# Editing a minibinder against integration host factor subunit alpha

The binder covered a broad, mostly hydrophobic surface of integration host factor subunit alpha from Alphaproteobacteria. This surface ran from the target's N-terminal helices across its strands to its C-terminal helix. The 91-residue minibinder met it with helices 2, 3 and 4 and the loop before helix 3.

Target sequence: MQNNITRDDIAEFIHDEFGLTKKDCNLLVNDIVDEIIDGLNKKKIVKIHNFGTFKLKRKNSRIGRNPKTKENVIIEPRNVITFIPSRKLLKKLNEQQSI

Starting binder sequence: SRKKERKKIYSVYAKKLLEAAEKGGLAEILKKAAEEVQKASSEDGEEAVLALFDYLINMIETAKKSGNKELEKQVKALFFLLLLKLMQANQ

Here is the predicted structure of the unmutated complex.
């Protein structure tokens, strides 16, 4: 069995934890994921105000490390998607930790 | 045997969760989630979004199994904030 998470897995989790119907959870997850994908395809960036940013970045060829073998490897140029947490959110989380 | 296997699983995840909480709480958890998106991502935006959700869900489940109700509440609040922000972005 594959360990990759699916949209249905996320929808089931939200259904179980927050009490929305499974149908509503599937619609929500599909809308969210599709909107982010569309934004990345069109503008290479999706900013979620005061939470974080998904950004398409070009990674140039460089020498990286394989953490399992501890050997240097050549990483070919590619496009990757990163998530960058909002500095404002991180500051809030650091200053307003658990009660 | 099943009880022993469950205890072993909880111990591994609980240790990782506690280490993140000690280093910076929810801020460190969110930073770790961003690192997992970086490690898992390709050009496929779906994989990136799913990786973020996957990490947060796993942290919630680990907090639940560890019995740490306050940490569970905090990570669930972070997950809920993500959902709310994403719903606002869709409008």
């Amino acid at each position: 069995m594959q360990n990759n998470i699916t949209r249905d897995d996320i929808a089931e989790f939200i259904h179980d934890e927050f009490g929305l119907t499974k149908k509503d959870c599937n619609l929500l997850v599909n809308d969210i994921v599709d909107e982010i994908i569309d934004g990345l395809n069109k503008k290479k960036i999706v900013k979620i105000h005061n939470f974080g940013t998904f950004k398409l970045k070009r990674k140039n060829s460089r020498i990286g490390r394989n953490p399992k073998t501890k050997e240097n490897v050549i990483i070919e140029p590619r496009n990757v998607i990163t998530f960058i947490p909002s500095r404002k959110l991180l500051k809030k989380l650091n200053e307003q930790q658990s009660i | 045997s099943r009880k022993k296997e469950r205890k072993k699983i909880y111990s591994v995840y609980a240790k990782k969760l506690l280490e993140a909480a000690e280093k910076g709480g929810l801020a460190e958890i969110l930073k770790k989630a961003a690192e997992e998106v970086q490690k898992a991502s390709s050009e496929d935006g779906e994989e990136a979004v799913l990786a973020l959700f996957d990490y947060l869900i796993n942290m919630i489940e680990t907090a639940k199994k560890s019995g740490n109700k306050e940490l569970e509440k905090q990570v669930k609040a972070l997950f809920f904030l993500l959902l709310l922000k994403l719903m606002q972005a869709n409008q």

All structures and binding effects were predicted by computation, and none was measured experimentally. Each mutant was made from, and compared with, the best design up to that point, called the baseline. Edited residues always belong to the binder.

## The end of helix 4

Ala89Met lengthened a helix 4 residue that had no consistent contact with the target. The edit was predicted to improve binding, and the mutant became the baseline. Met89 lay against target Glu35 and Val46, while binder Leu26 gained a contact with target Ile99. The flexible methionine probably reached surface that alanine was too short to cover.

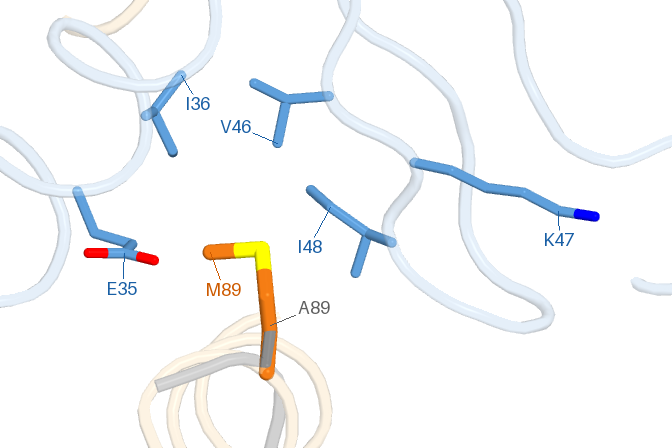
Ala89Met is shown with the old side chain in gray, the new one in orange, and target Glu35, Ile36, Val46, Lys47 and Ile48 in blue. Dashes in these pictures mark polar contacts in a single prediction; the text counts only contacts that most of the models share.

## Helix 3 and its neighbors

The next mutant combined Arg2Tyr, Glu47Leu and Lys64Tyr. Arg2 in helix 1 and Glu47 in helix 3 had no lasting target partners, whereas Lys64, also in helix 3, formed a salt bridge with target Glu17. Together the edits were predicted to weaken binding greatly, and they were dropped. The mutant could not be placed reliably on the target. Losing a positive charge beside target Glu17 may have contributed, although no edit was isolated.

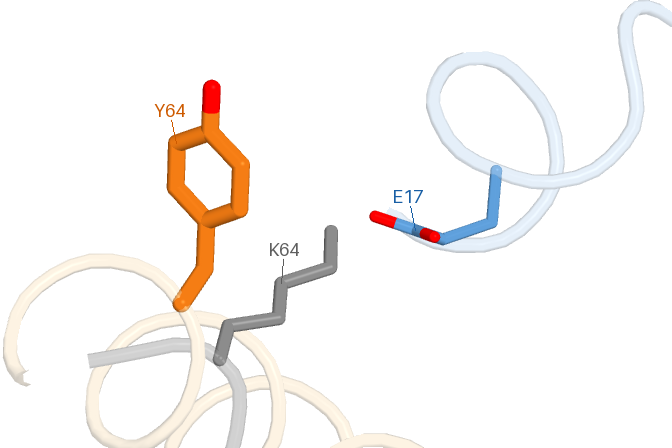
Lys64Tyr is overlaid on the baseline pose beside target Glu17.

Leu52Ala shortened a helix 3 side chain that rested on target Phe54 and Phe83. This single edit was predicted to impair binding severely, so leucine stayed. No dependable model of the complex emerged. Alanine probably left a cavity against the two aromatic rings, where leucine had supplied close hydrophobic contact.

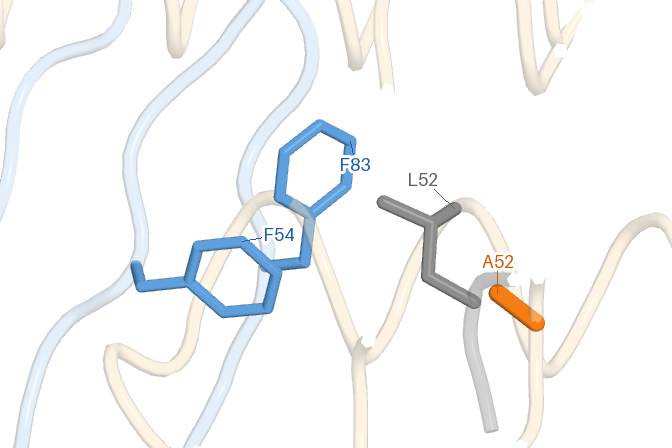
Leu52Ala is superimposed on the baseline pose with target Phe54 and Phe83.

Leu26Ser, Leu50Gln and Lys85Glu altered helices 2, 3 and 4, respectively. Leu26 had touched target Leu93 and Ile99, Leu50 target Ile5 and Thr6, and Lys85 target Ile48 and Phe51. The combination, predicted to weaken binding sharply, was discarded. Its position on the target was uncertain. Each edit plausibly reduced the hydrocarbon facing the target, including that of the lysine stem, but their shares could not be separated.

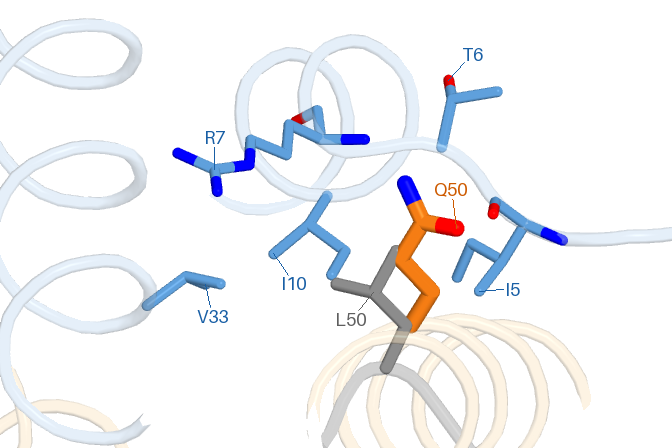
Leu50Gln is laid onto the baseline pose among target Ile5, Thr6, Arg7, Ile10 and Val33.

Glu46Leu replaced a helix 3 glutamate that paired with target Arg7 and touched target Ile37. Leucine here was predicted to impair binding greatly and was not retained. The mutant had no well-defined binding mode. Although leucine could in principle suit the nearby isoleucine, it could not form the salt bridge, suggesting that this charge pair helped to position the binder.

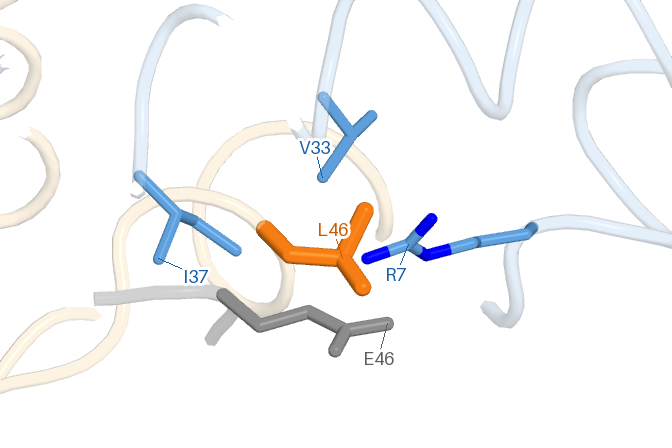
Glu46Leu is overlaid on the baseline pose near target Arg7, Val33 and Ile37.

Ile60Asp in helix 3 was tested with Phe80Tyr and Asn90Arg in helix 4. Ile60 had contacted target Phe13, Phe80 had contacted target Phe18, and Asn90 had grazed target Asp31 and Glu35. The set was predicted to weaken binding substantially, leaving the baseline in place. New contacts could not be assigned with confidence. Placing aspartate against an aromatic ring was one likely cost, because a carboxylate is difficult to remove from water.

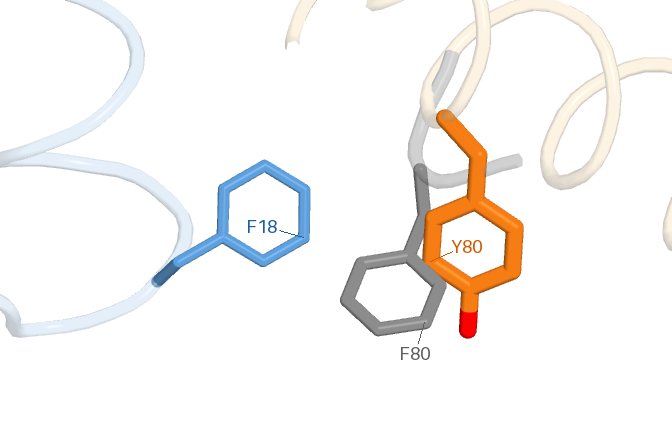
Phe80Tyr is superimposed on the baseline pose next to target Phe18.

Another mutant carried Ile29Trp in helix 2 with Glu46Asp and Asp54Trp in helix 3. Ile29 had brushed target Ile99, Glu46 had engaged target Arg7 and Ile37, and Asp54 had lain against target Ile5. These edits were predicted to impair binding heavily, and none was kept. The modelled complex was unreliable. Aspartate preserved the charge but may have fallen short of target Arg7, and either tryptophan could have caused crowding.

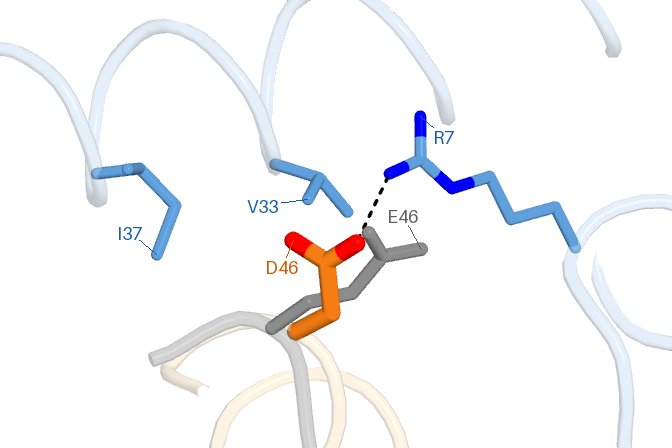
Glu46Asp is shown with target Arg7, Val33 and Ile37.

## Helix 2 and the central hydrophobic surface

Ala27Lys put a long, charged side chain on helix 2, where alanine had only skimmed target Leu90, Leu93 and Asn94. It was predicted to weaken binding and was set aside. Lys27 reached target Asn94, but binder Leu26, Glu43 and Glu61 lost their contacts with target Ile99, Arg78 and Phe13, respectively. These scattered losses suggested that the binder shifted to accommodate the lysine.

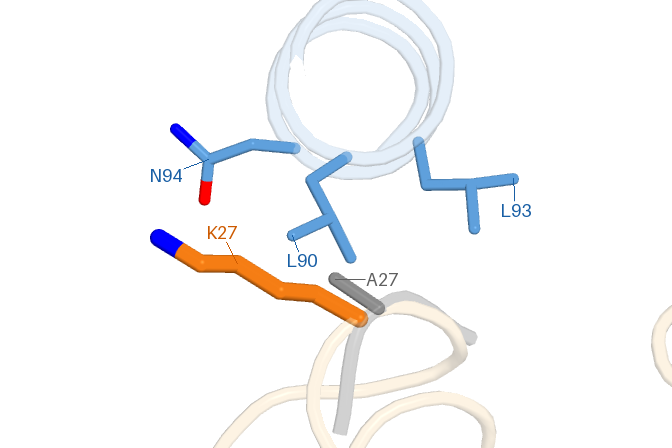
Ala27Lys is shown beside target Leu90, Leu93 and Asn94.

Gln38Glu, Asp54Ala and Leu86Ala were introduced together. Gln38 in helix 2 had made marginal contact with target Thr82, Asp54 in helix 3 had touched target Ile5, and Leu86 in helix 4 had sat among target Ile32, Ile36 and Ile48. The combination was predicted to strengthen binding, and all three edits joined Ala89Met in the baseline.

Glu38 lay against target Val80 and Thr82, Ala54 still touched target Ile5, and Ala86 kept only target Ile32. Binder Val37, Val49 and Leu50 gained contacts with target Ile81, Ile37 and Ile10, respectively, while binder Leu30, Glu43 and Glu61 lost those with target Leu90, Arg78 and Phe13. Removing a charge beside target Ile5 may have helped, and smaller side chains may have let the helices settle differently. No single edit could be credited.

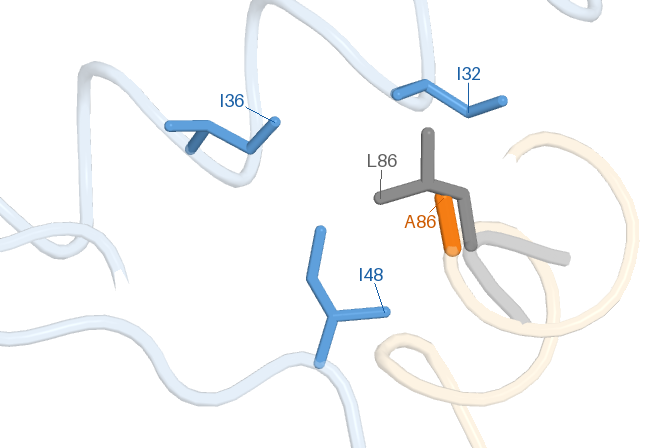
Leu86Ala is shown with target Ile32, Ile36 and Ile48.

Glu5Lys and Glu19Lys reversed two helix 1 charges that lacked steady target partners. They were combined with Leu50Glu in helix 3, where leucine now touched target Ile5, Thr6, Arg7, Ile10 and Val33. Binding was predicted to remain about the same, and the baseline was kept.

Glu50 retained target Thr6 and Ile10 and formed a hydrogen bond to the backbone of target Arg7, possibly offsetting lost hydrophobic contact. Lys5 stayed free and Lys19 grazed target Gln96. Binder Ile57 gained target Ile5, and binder Glu46 lost target Val33. This tolerance of glutamate suggested that polarity at position 50 did not by itself explain the earlier mutant containing Leu50Gln.

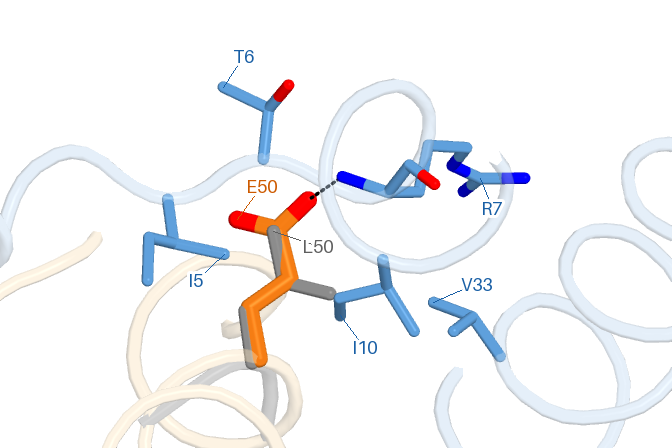
Leu50Glu is shown among target Ile5, Thr6, Arg7, Ile10 and Val33.

Leu52Phe in helix 3 accompanied Phe80Tyr and Leu81Val in helix 4. Leu52 had contacted target Phe54 and Phe83, Phe80 target Phe18, and Leu81 target Phe51. The edits were predicted to impair binding and were not carried forward. All three positions kept their partners, and Phe52 added target Phe51. However, binder Ala34, Glu46 and Val49 lost target Pro85, Val33 and Phe54, respectively. The larger ring at position 52 may have displaced its neighbors, though the other edits could also have contributed.

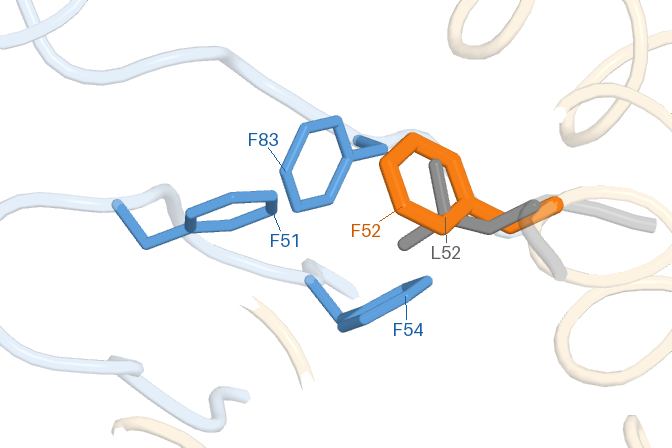
Leu52Phe is shown against target Phe51, Phe54 and Phe83.

## Helix 4 and the periphery

Glu70Gln neutralized a helix 4 residue with no regular target contact. It was predicted to leave binding essentially unchanged and was not adopted. Gln70 also stayed clear of the target, which probably explained the tolerance, although binder Asn90 lost its contact with target Glu35.

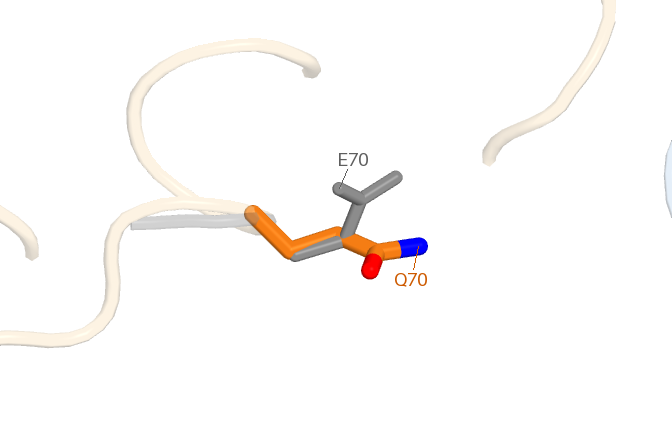
Glu70Gln is shown with no target residue close enough to draw.

Lys16Arg, Glu61Phe and Met89Leu formed the next mutant. Lys16 in helix 1 had no stable target partner, Glu61 in helix 3 sat near the like charge of target Glu17, and Met89 in helix 4 touched target Glu35 and Ile36. Predicted binding hardly changed, so the baseline stood. Arg16 remained free, Phe61 met target Phe13, and Leu89 added target Val46 and Ile48, while binder Glu46 lost target Val33. The contacts did not explain why these additions brought no net gain.

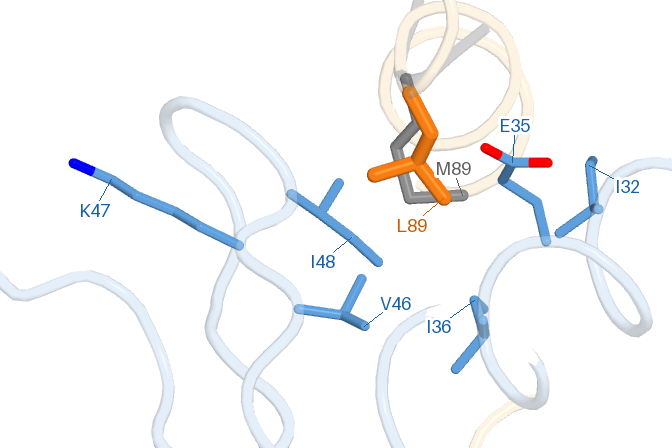
Met89Leu is shown with target Ile32, Glu35, Ile36, Val46, Lys47 and Ile48.

Ala34Arg and Asp44Tyr were combined with Met87Pro. Ala34 in helix 2 had fitted against target Phe83 and Pro85, loop residue Asp44 had no persistent target contact, and Met87 in helix 4 had touched target Leu28. The three were predicted to weaken binding drastically and were discarded. No reliable bound arrangement was found. Arginine may have been too large for the alanine's space, and proline, which lacks a backbone amide hydrogen, may have disrupted helix 4.

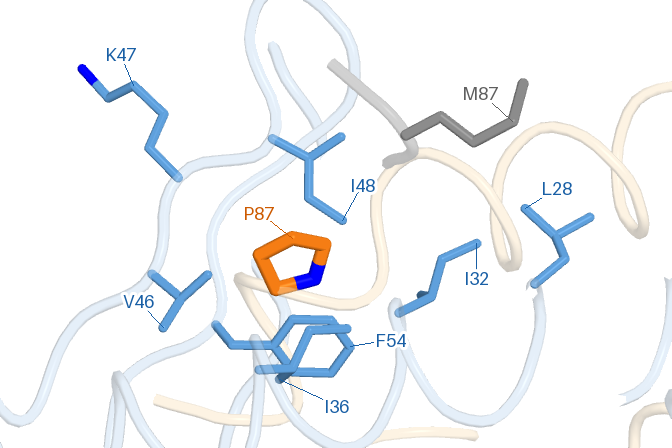
Met87Pro is overlaid on the baseline pose with target residues including Leu28, Ile32, Ile36 and Ile48.

## Helix 1 and the start of helix 3

Glu19Lys was then tested alone, at a helix 1 position without a consistent target partner. The charge reversal was predicted to have little effect on binding, and glutamate was retained. Lys19 made no lasting target contact either, suggesting that this position lay outside the working interface.

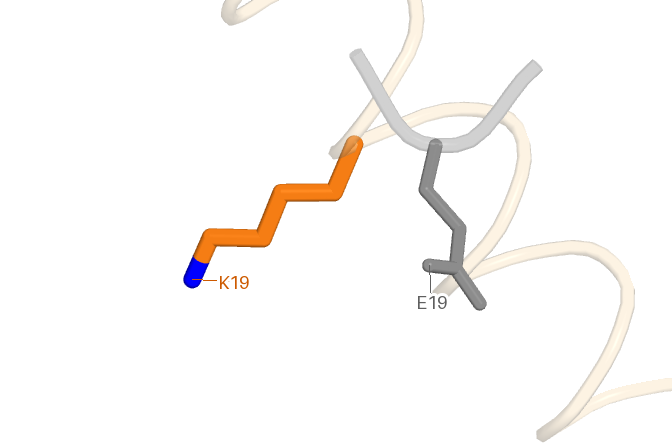
Glu19Lys is shown with the baseline binder laid onto the mutant's pose and no target residue near enough to draw.

Val49Gln changed a helix 3 residue that nestled against target Ile36, Ile37 and Phe54. Glutamine was predicted to impair binding severely, and valine stayed. The mutant's placement on the target was unresolved. A longer, polar side chain probably fitted poorly in this hydrophobic pocket, where its amide would lack hydrogen-bond partners.

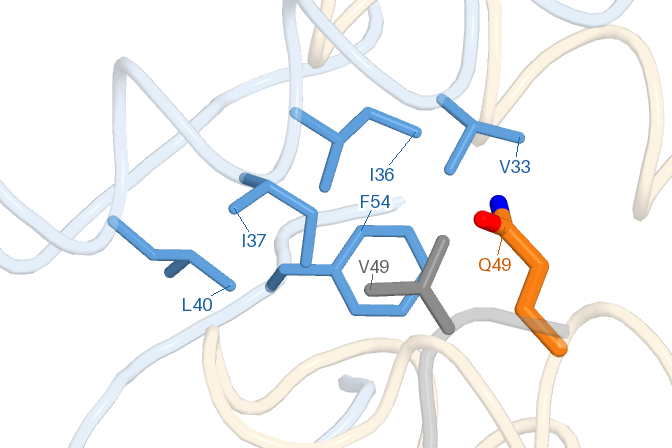
Val49Gln is superimposed on the baseline pose with target Val33, Ile36, Ile37, Leu40 and Phe54.

## The whole interface

The best design carried Gln38Glu, Asp54Ala, Leu86Ala and Ala89Met. Together these edits were predicted to improve binding greatly over the starting design, and the interface was modelled with confidence.

Final binder sequence: SRKKERKKIYSVYAKKLLEAAEKGGLAEILKKAAEEVEKASSEDGEEAVLALFAYLINMIETAKKSGNKELEKQVKALFFLLLLKAMQMNQ

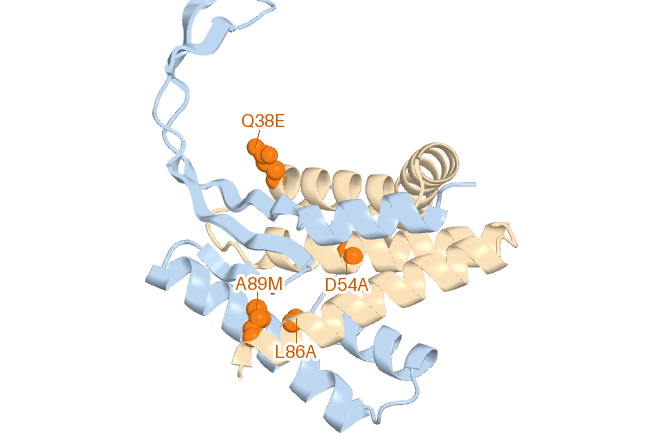
The final complex is shown with the target in pale blue, the binder in pale orange, and side chains that differ from the start as orange spheres.

The clearest requirements, each supported by a single edit, lay in binder helix 3. The predictions favored glutamate at position 46 to pair with target Arg7, a compact hydrophobic residue at 49 against target Ile36, Ile37 and Phe54, and a leucine-sized one at 52 against target Phe54 and Phe83. At binder position 89, beside target Glu35, they favored methionine over alanine, and leucine appeared comparable within a combined mutant. Glutamate at 38 and alanines at 54 and 86 were favored as a set.

The modelled interface also covered target Phe13 with binder Ile57, Ile60 and Phe79, target Phe18 with binder Phe79 and Phe80, and target Phe51 largely with binder leucines, although none of these was edited alone. Charge at binder positions 19 and 70 mattered little.

The predictions argued against removing the salt bridge at binder position 46, placing a longer polar residue at 49, truncating 52 or putting lysine at 27. Less directly, combined mutants cautioned against extra bulk at 34, 52 and 54, acidic residues at 60 and 85, loss of the lysine at 64, tyrosine at 80 and proline in helix 4. Overall, they favored closely fitted hydrophobic side chains, with the charge pair to target Arg7 preserved.